# Editing an antibody Fv against a DUF3847 domain-containing protein

The starting design is an antibody Fv that rests its heavy chain against a largely helical surface of a DUF3847 domain-containing protein from Eubacteriales. All structures and binding effects here are computed predictions, and none has been measured.

Target sequence: MDRSHAQGQETRKRNEQARRELREQERAEREAQITTLRQIRQNPKSSPGEKLRAVELLLELEKQGYFYL

Starting design: VH: EVQLVQSGAEVKKPGESLKISCKGSGYLFEVAFIGWVRQMPGKGLEWMGDIFLFLDRTTYSEKFKVQVTISADKSISTAYLQWSSLKASDTAMYYCARARVKPKDLRRDYMDYWGQGTLVTVSS VL: DIVMTQTPLSLSVTPGQPASISCRSSQSLVDSDGDTLLHWYLQKPGQSPQLLIYKASNRFSGVPDRFSGSGSGTDFTLKISRVEAEDVGVYYCSQTLGSSVTFGQGTKVEIK

Predicted starting complex, target first:
Amino acid sequence: MDRSHAQGQETRKRNEQARRELREQERAEREAQITTLRQIRQNPKSSPGEKLRAVELLLELEKQGYFYL
Amino acid sequence: EVQLVQSGAEVKKPGESLKISCKGSGYLFEVAFIGWVRQMPGKGLEWMGDIFLFLDRTTYSEKFKVQVTISADKSISTAYLQWSSLKASDTAMYYCARARVKPKDLRRDYMDYWGQGTLVTVSS
Amino acid sequence: DIVMTQTPLSLSVTPGQPASISCRSSQSLVDSDGDTLLHWYLQKPGQSPQLLIYKASNRFSGVPDRFSGSGSGTDFTLKISRVEAEDVGVYYCSQTLGSSVTFGQGTKVEIK
Repeated sequence: MDRSHAQGQETRKRNEQARRELREQERAEREAQITTLRQIRQNPKSSPGEKLRAVELLLELEKQGYFYL
Repeated sequence: EVQLVQSGAEVKKPGESLKISCKGSGYLFEVAFIGWVRQMPGKGLEWMGDIFLFLDRTTYSEKFKVQVTISADKSISTAYLQWSSLKASDTAMYYCARARVKPKDLRRDYMDYWGQGTLVTVSS
Repeated sequence: DIVMTQTPLSLSVTPGQPASISCRSSQSLVDSDGDTLLHWYLQKPGQSPQLLIYKASNRFSGVPDRFSGSGSGTDFTLKISRVEAEDVGVYYCSQTLGSSVTFGQGTKVEIK
């Protein structure tokens, strides 16, 4: 195996790790916004319209493969 | 990652119209505020207003209320700042910034991510 | 509008020494939930502003622990325990309690 092949494998490993870290950051931000929507839904001071909109967005996120908890 | 990418620099003449953009990515665009902040050359920061798509609400600083229009297109996660008739005194750097939402009263909170800025130069 | 007043407007600091910036608001920044809606930003030369401290005392992600915020009601302080070269720029306090957001005038921090 020549040095060019070994360098290619090392670059591939770094790229895979960077992609995983980016996915984790995006998931964490999504989770923060889901938490915000749940807080709006649960807040007694939220209007019925605000609660409905929060539920609609939470359901939309579930349909996109995000599990509702 | 959360990113706000603004449209490029503009060189305009007084009386011309202009619409600059701020595209958000990495988060649910309508569950946050996008605010616009002006910085005149050598000066501080001035909040112009913001838009919050969760409620279809646009808010303006009284100073800028008549001078600009803030809008958004949620299908492309983009907010806009727009003038119908530019003045030389509109020469400035314009930033967009994302503000968090306080869930209890749906008030804007701190601005955690900022765009790179759009330089607008208005001269004869 | 809630007026935000910063002091000093300019600060020249020897590297490794502490720095302190004051921000005063024209009215209390505590909301009905008990949150203090006072935030600090740094604008480094040629860059966009970046969040440092939110809600008076919380460091934003990635902000070094040499930065700290304190205060309540109408009087707030940002402290840098040991100023470094990368801390040069203009610091702004800002409030989000009012219907309009307002900023302080800014405090320019330079290295001697």

H: and L: mark the binder's heavy and light chains, and unprefixed residues belong to the target. Numbering runs sequentially along each chain.

In CDR-H2, H:Phe54 sits in a mostly nonpolar patch around Leu37, Ile40 and Leu57. CDR-H1 lies across Gln33, with H:Glu30 forming a salt bridge to Arg53. CDR-H3 pairs H:Arg98 and H:Arg100 with Glu29, and its tip reaches Gln39 and Asn43.

## Round 1: H:R100K

Lysine replaces H:Arg100, a salt-bridge partner of Glu29. The variant's predicted affinity probably stays level with that of the starting design, which is retained.

H:Lys100 makes no lasting contact with the target, so this particular salt bridge seems to contribute little.

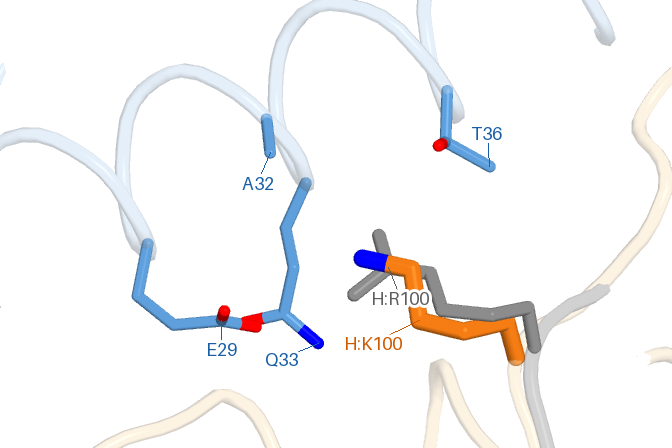
H:R100K, with the old side chain in gray, the new one in orange and the target's Glu29, Ala32, Gln33 and Thr36 in blue. In every panel, a dashed line is a polar contact in that particular model; the text goes by what most predictions agree on, which may be fewer bonds.

## Round 2: H:E30Y/F54L/P103G

H:Glu30 pairs with Arg53 and touches Leu57, H:Phe54 covers the nonpolar patch, and H:Pro103 rests against Gln39. With tyrosine, leucine and glycine in their places, the binder is predicted to underperform the starting design, and the edits are dropped.

H:Tyr30 keeps Leu57 but loses the salt bridge, while H:Leu54 no longer reaches Leu37, Ala54 or Leu57. A new backbone hydrogen bond from H:Gly103 to Asn43 apparently cannot compensate, though no single edit can be blamed.

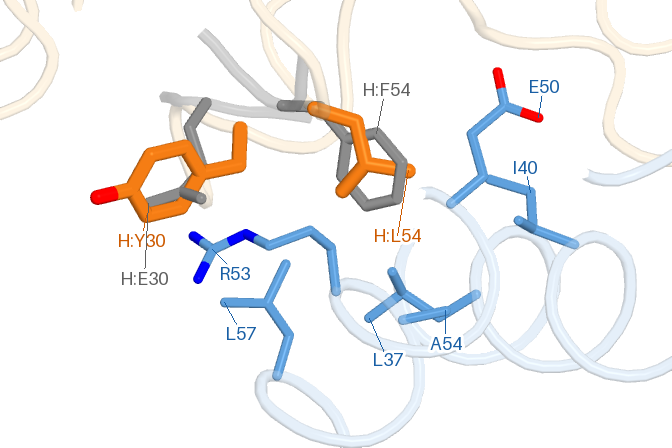
H:F54L and H:E30Y beside the target's Leu37, Ile40, Arg53 and Leu57.

## Round 3: H:G26R/E30G/R100Y

H:Gly26 in CDR-H1 only grazes Glu29, whereas H:Glu30 and H:Arg100 form salt bridges to Arg53 and Glu29. When arginine, glycine and tyrosine are introduced, the modelled complex is weaker, so the starting design stays.

The binder shifts, both bridges disappear, and H:Leu28 loses its backbone hydrogen bond to Gln33. H:Phe54 gains one to Arg53, but the new residues hardly engage the target, which probably leaves a net loss.

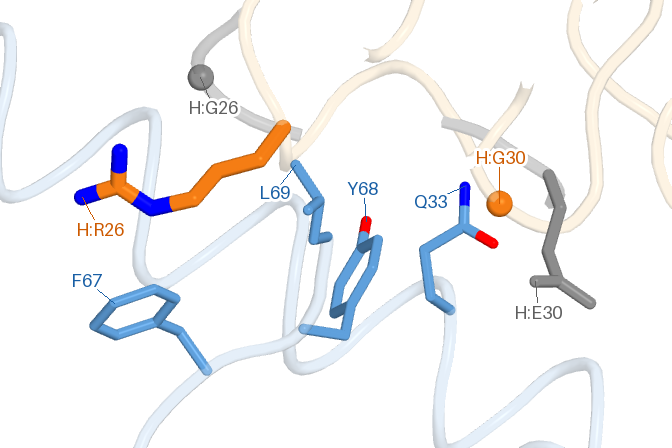
H:G26R and H:E30G with the target's Gln33, Phe67, Tyr68 and Leu69, the old binder overlaid on the new pose.

## Round 4: H:Y27W

H:Tyr27 in CDR-H1, which lies against Glu29 and Gln33, becomes tryptophan. Between the starting design and this variant, neither is predicted to be the better binder, and the edit is left out.

The larger ring only brushes those residues, and H:Val31 loses its backbone hydrogen bond to Gln33. Close packing at this spot appears dispensable.

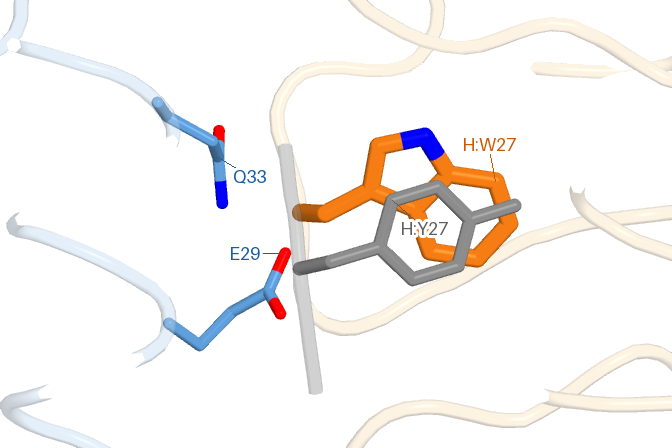
H:Y27W next to the target's Glu29 and Gln33.

## Round 5: H:F54D

Aspartate replaces H:Phe54, which contacts Leu37, Ile40, Glu50, Arg53, Ala54 and Leu57. The predicted affinity trails that of the starting design by a wide margin, so phenylalanine stays.

No reliable pose emerges from which to read new contacts. The likely problem is that a short, charged side chain cannot cover nonpolar surface and is costly to strip of water. Glu50 may also repel it.

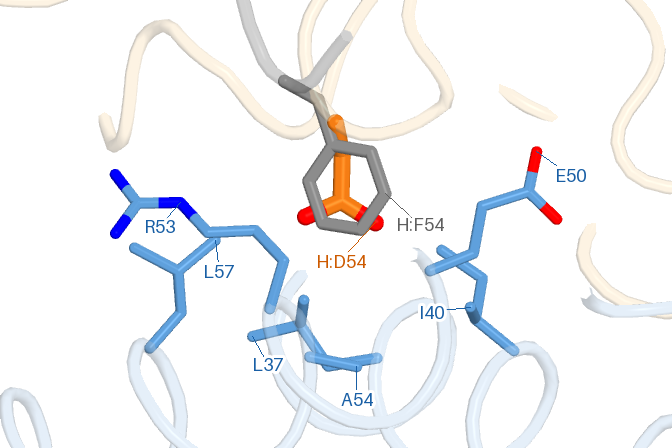
H:F54D with the target's Leu37, Ile40, Glu50, Arg53, Ala54 and Leu57.

## Round 6: H:V31I/R100Y/L106N

H:Val31 touches Leu37 and bonds to Gln33 through the backbone, H:Arg100 pairs with Glu29, and H:Leu106 in CDR-H3 leans on Ile40 and Glu50. With isoleucine, tyrosine and asparagine there, predicted affinity probably sinks far below that of the starting design. The set is discarded.

The binder cannot be placed with confidence, so contacts offer no explanation. Crowding near Leu37 or lost nonpolar cover over Ile40 is plausible, but neither is tested alone.

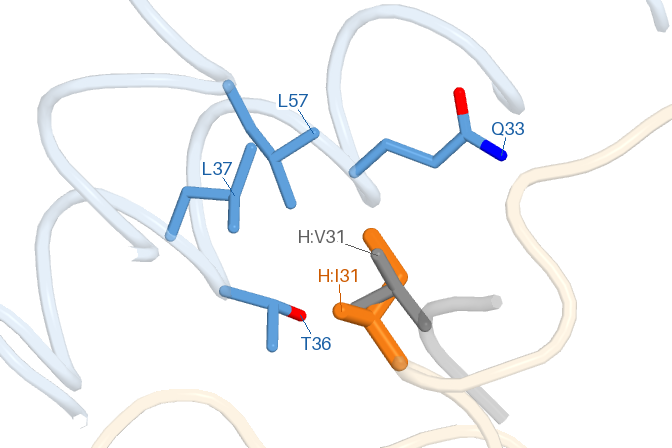
H:V31I among the target's Gln33, Thr36, Leu37 and Leu57.

## Round 7: H:P103Y

H:Pro103, touching Gln39 from the tip of CDR-H3, becomes tyrosine. This binder is expected to underperform the starting design and is set aside.

H:Tyr103 spreads over Thr35, Thr36 and Gln39, while H:Val31 loses its hydrogen bond to Gln33. That bond also vanishes in round 4 without apparent cost, so the contacts explain little. Proline's rigid ring may help to shape the loop.

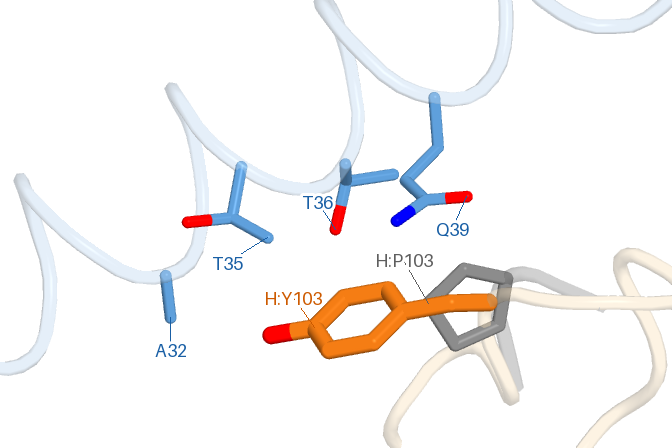
H:P103Y with the target's Ala32, Thr35, Thr36 and Gln39, the old binder overlaid on the new pose.

## Round 8: H:F54Q

Glutamine takes the place of H:Phe54 in the patch around Leu37, Ile40 and Leu57. With this edit, the predicted complex is weaker than the starting one, and phenylalanine again stays.

The pose is too uncertain to interpret. Since glutamine is neutral, charge alone seems unlikely to explain round 5. A need for a large nonpolar side chain fits both results and the leucine variant too.

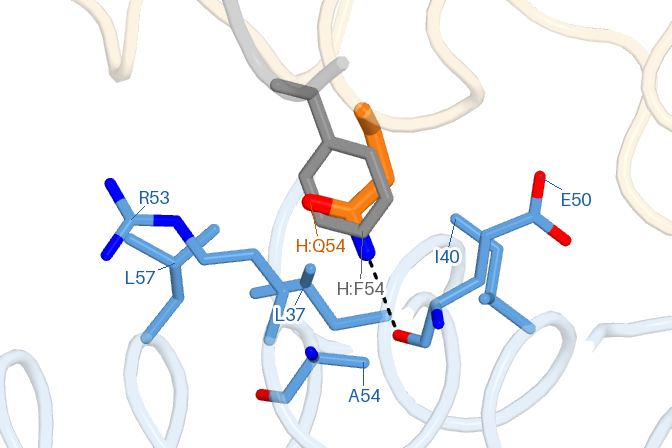
H:F54Q with the target's Leu37, Ile40, Ala54 and Leu57.

## Round 9: H:Y27H

Histidine replaces H:Tyr27 beside Glu29 and Gln33. Of the starting design and the variant, neither comes out ahead in predicted binding, so tyrosine remains.

The pose moves, H:His27 hydrogen-bonds to Gln64, and the framework's H:Lys74 escapes the like-charged Arg53. Meanwhile H:Leu106 leaves Ile40, and the gains and losses may simply cancel.

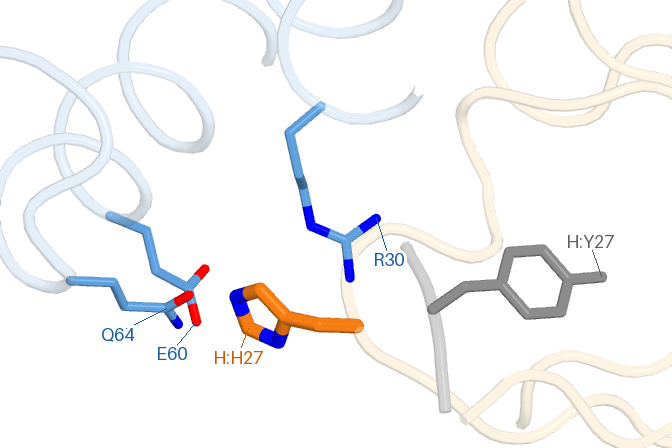
H:Y27H with the target's Arg30, Glu60 and Gln64, the old binder overlaid on the new pose.

## Round 10: H:D112K

H:Asp112, at the base of CDR-H3, has no stable target contact, and lysine reverses its charge. The predicted affinity conferred by H:D112K exceeds that of the starting design, making this the best design so far.

H:Lys112 forms a salt bridge with Glu29, while H:Arg100 gives up its own. The binder resettles, bringing H:Tyr27 to Glu60 and H:Leu28 to Leu57, and taking H:Lys74 away from Arg53. This helical stretch carries Glu26 as well as Glu29, so a positive charge probably suits it better than a negative one.

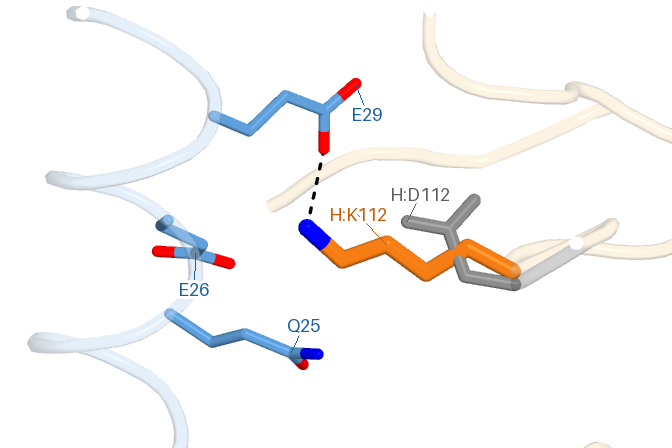
H:D112K with the target's Gln25, Glu26 and Glu29, the old binder overlaid on the new pose.

## Round 11: H:Y110L

In the new pose, H:Tyr110 of CDR-H3 hydrogen-bonds to Gln25. The leucine variant's computed affinity probably stays level with the best design so far, and the edit is not carried forward.

H:Leu110 finds no steady partner, and H:Tyr113 loses its hydrogen bond to Glu26, while H:Val101 picks up Thr36. These hydrogen bonds may be worth little more than the ones water would supply.

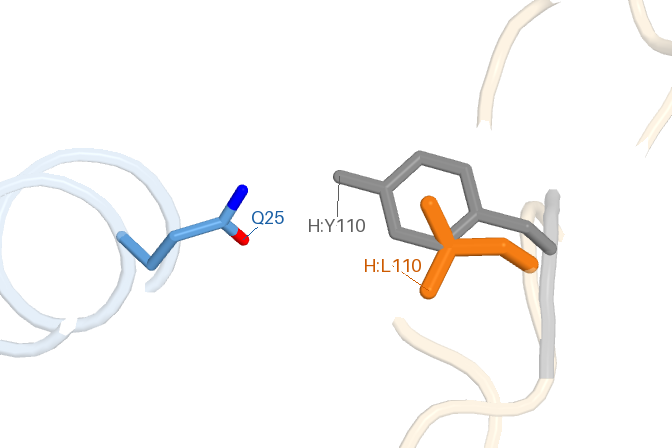
H:Y110L beside the target's Gln25.

## Round 12: H:P103T/K112N/Y113N

H:Pro103 now touches Ala32 and Thr35 and has a backbone hydrogen bond to Gln39. H:Lys112 pairs with Glu29, and H:Tyr113 bonds to Glu26. With threonine at the first site and asparagine at the others, the binder is predicted to underperform the best design so far, which is kept.

The pose shifts and H:Thr103 hydrogen-bonds to Thr36, but neither asparagine holds on to the target. Losing the lysine is a reasonable suspect given round 10, although the other edits may contribute.

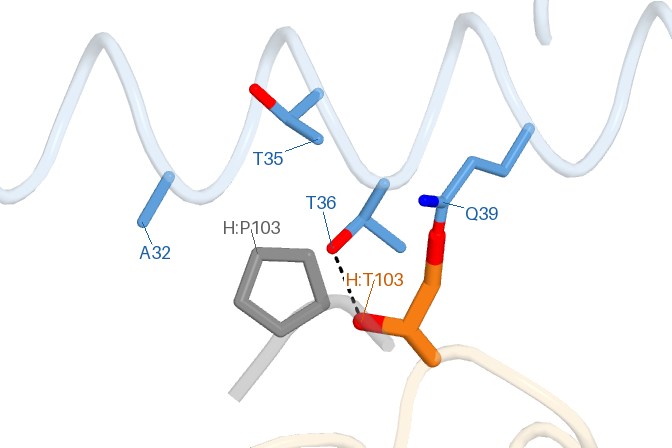
H:P103T against the target's Ala32, Thr35, Thr36 and Gln39.

## Round 13: H:R100I

H:Arg100 now lies against Glu29 without forming a salt bridge. When isoleucine is introduced, the modelled complex is tighter, and the edit joins H:D112K in the best design so far.

H:Ile100 also rests on Glu29, so the contacts do not reveal why. With H:Arg98 and H:Lys112 already pairing with that glutamate, isoleucine may preserve the packing while removing a surplus charge.

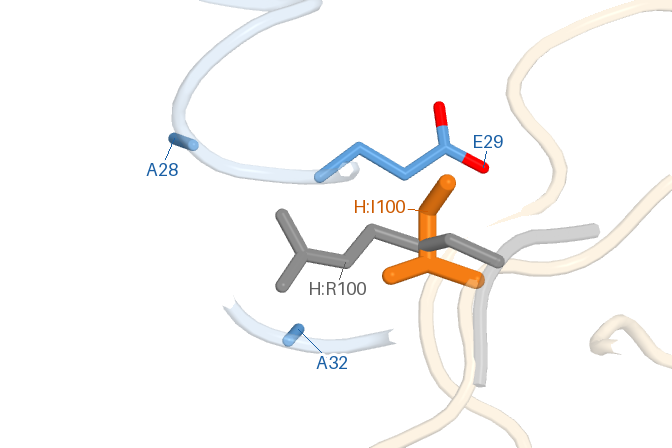
H:R100I near the target's Ala28, Glu29 and Ala32.

## Round 14: H:K104P

H:Lys104 at the CDR-H3 tip, which only skims Gln39, becomes proline. Between this variant and the best design so far, the prediction favors neither, so the edit is not adopted here.

H:Pro104 takes over the backbone hydrogen bond to Gln39 from H:Pro103. H:Val101 gains Ala32 and Gln33, but H:Val31 leaves Thr36 and L:Ser61 loses its bond to the Leu22 backbone. It looks like an even trade.

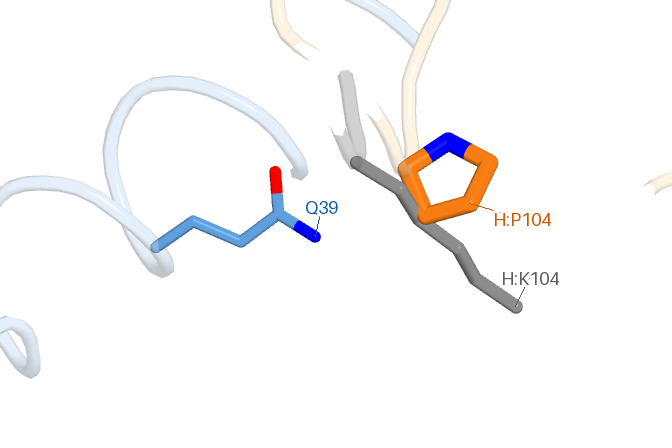
H:K104P beside the target's Gln39.

## Round 15: H:A32I/R98Y/K104P

H:Ala32 in CDR-H1 has no persistent target contact, H:Arg98 forms a salt bridge with Glu29, and H:Lys104 skims Gln39. The predicted affinity conferred by isoleucine, tyrosine and proline exceeds that of the best design so far, and all three are carried forward.

H:Tyr98 both lies against Glu29 and hydrogen-bonds to it, H:Ile32 just reaches Gln33, and H:Phe52 meets Ile40. The loop tip behaves as in round 14. Because proline alone makes no predicted difference, the gain probably involves one or both of the other edits. Tyrosine may add packing while H:Lys112 supplies the countercharge.

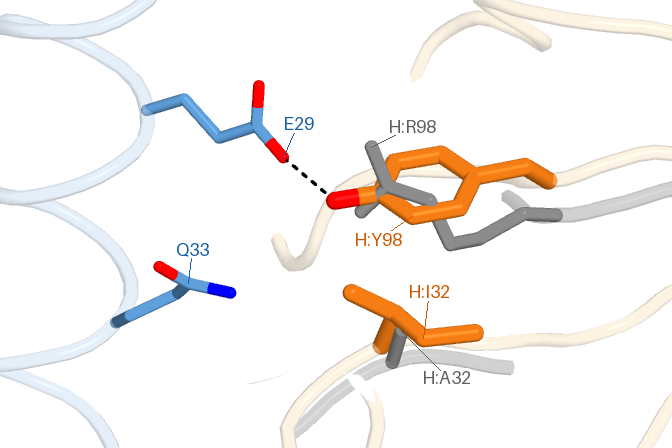
H:R98Y and H:A32I with the target's Glu29 and Gln33.

## Round 16: H:V31L/F54I/I100P

H:Val31 contacts Gln33 and Leu37, H:Phe54 fills the nonpolar patch, and H:Ile100 rests on Glu29. With leucine, isoleucine and proline substituted, predicted affinity probably falls below the best design so far. None of these edits is kept.

H:Ile54 holds only Ile40 and Arg53. H:Leu31 reaches Leu57 but lacks the backbone bond to Gln33, and H:Pro100 stays on Glu29 while H:Val101 slides to Thr36. Poorer coverage of the patch would fit the earlier H:Phe54 replacements, but the effects cannot be separated.

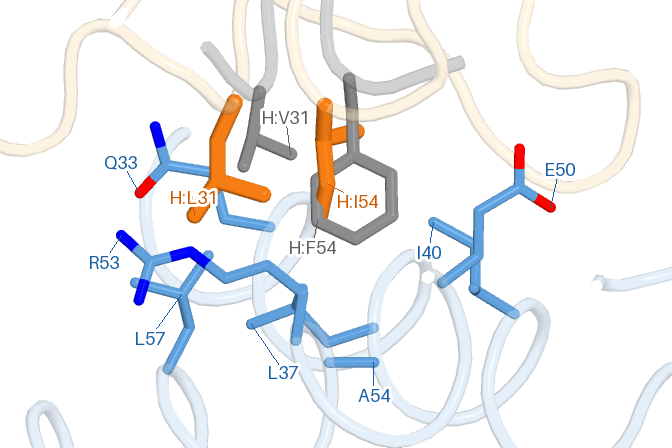
H:F54I and H:V31L among the target's Gln33, Leu37, Ile40, Arg53 and Leu57.

## The final design: H:A32I/R98Y/R100I/K104P/D112K

The overall best is the round 15 design, which has a confidently modelled interface and is predicted to bind far better than the start.

Final sequence: VH: EVQLVQSGAEVKKPGESLKISCKGSGYLFEVIFIGWVRQMPGKGLEWMGDIFLFLDRTTYSEKFKVQVTISADKSISTAYLQWSSLKASDTAMYYCAYAIVKPPDLRRDYMKYWGQGTLVTVSS VL: DIVMTQTPLSLSVTPGQPASISCRSSQSLVDSDGDTLLHWYLQKPGQSPQLLIYKASNRFSGVPDRFSGSGSGTDFTLKISRVEAEDVGVYYCSQTLGSSVTFGQGTKVEIK

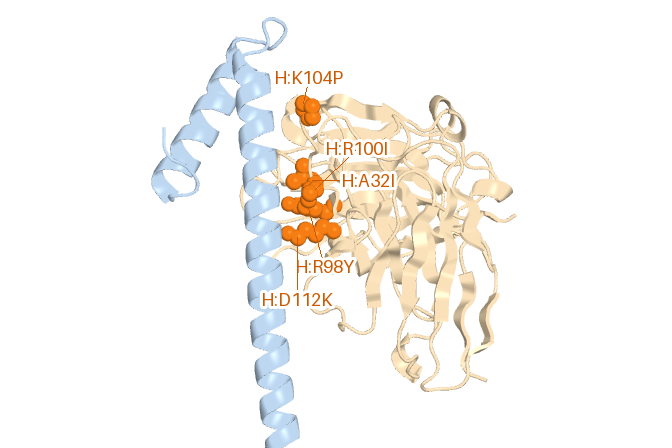
The whole final complex, with the target in pale blue, the binder in pale orange and the side chains that differ from the start as orange spheres.

## What this target wants from a binder

The predictions favor a large nonpolar side chain against Leu37, Ile40, Ala54 and Leu57, with H:Phe54 the best of those tried. Around it, H:Phe52 and H:Leu55 cover Ile40, H:Leu28 and H:Val31 pack around Gln33, and H:Glu30 pairs with Arg53.

Along the acidic stretch, they favor a well-placed positive charge with uncharged packing beside it. H:Lys112 bridges Glu26 and Glu29, while H:Tyr98 and H:Ile100 lie against Glu29. The unedited light chain extends the interface to Leu22 and Gln25 through L:Tyr54, L:Phe60 and L:Ser61.

H:Tyr27, H:Lys104 and H:Tyr110 tolerate the replacements tried. The predictions argue against polar or acidic substitutes for H:Phe54, tyrosine in place of H:Pro103, and an acidic residue where H:Lys112 faces the target's glutamates.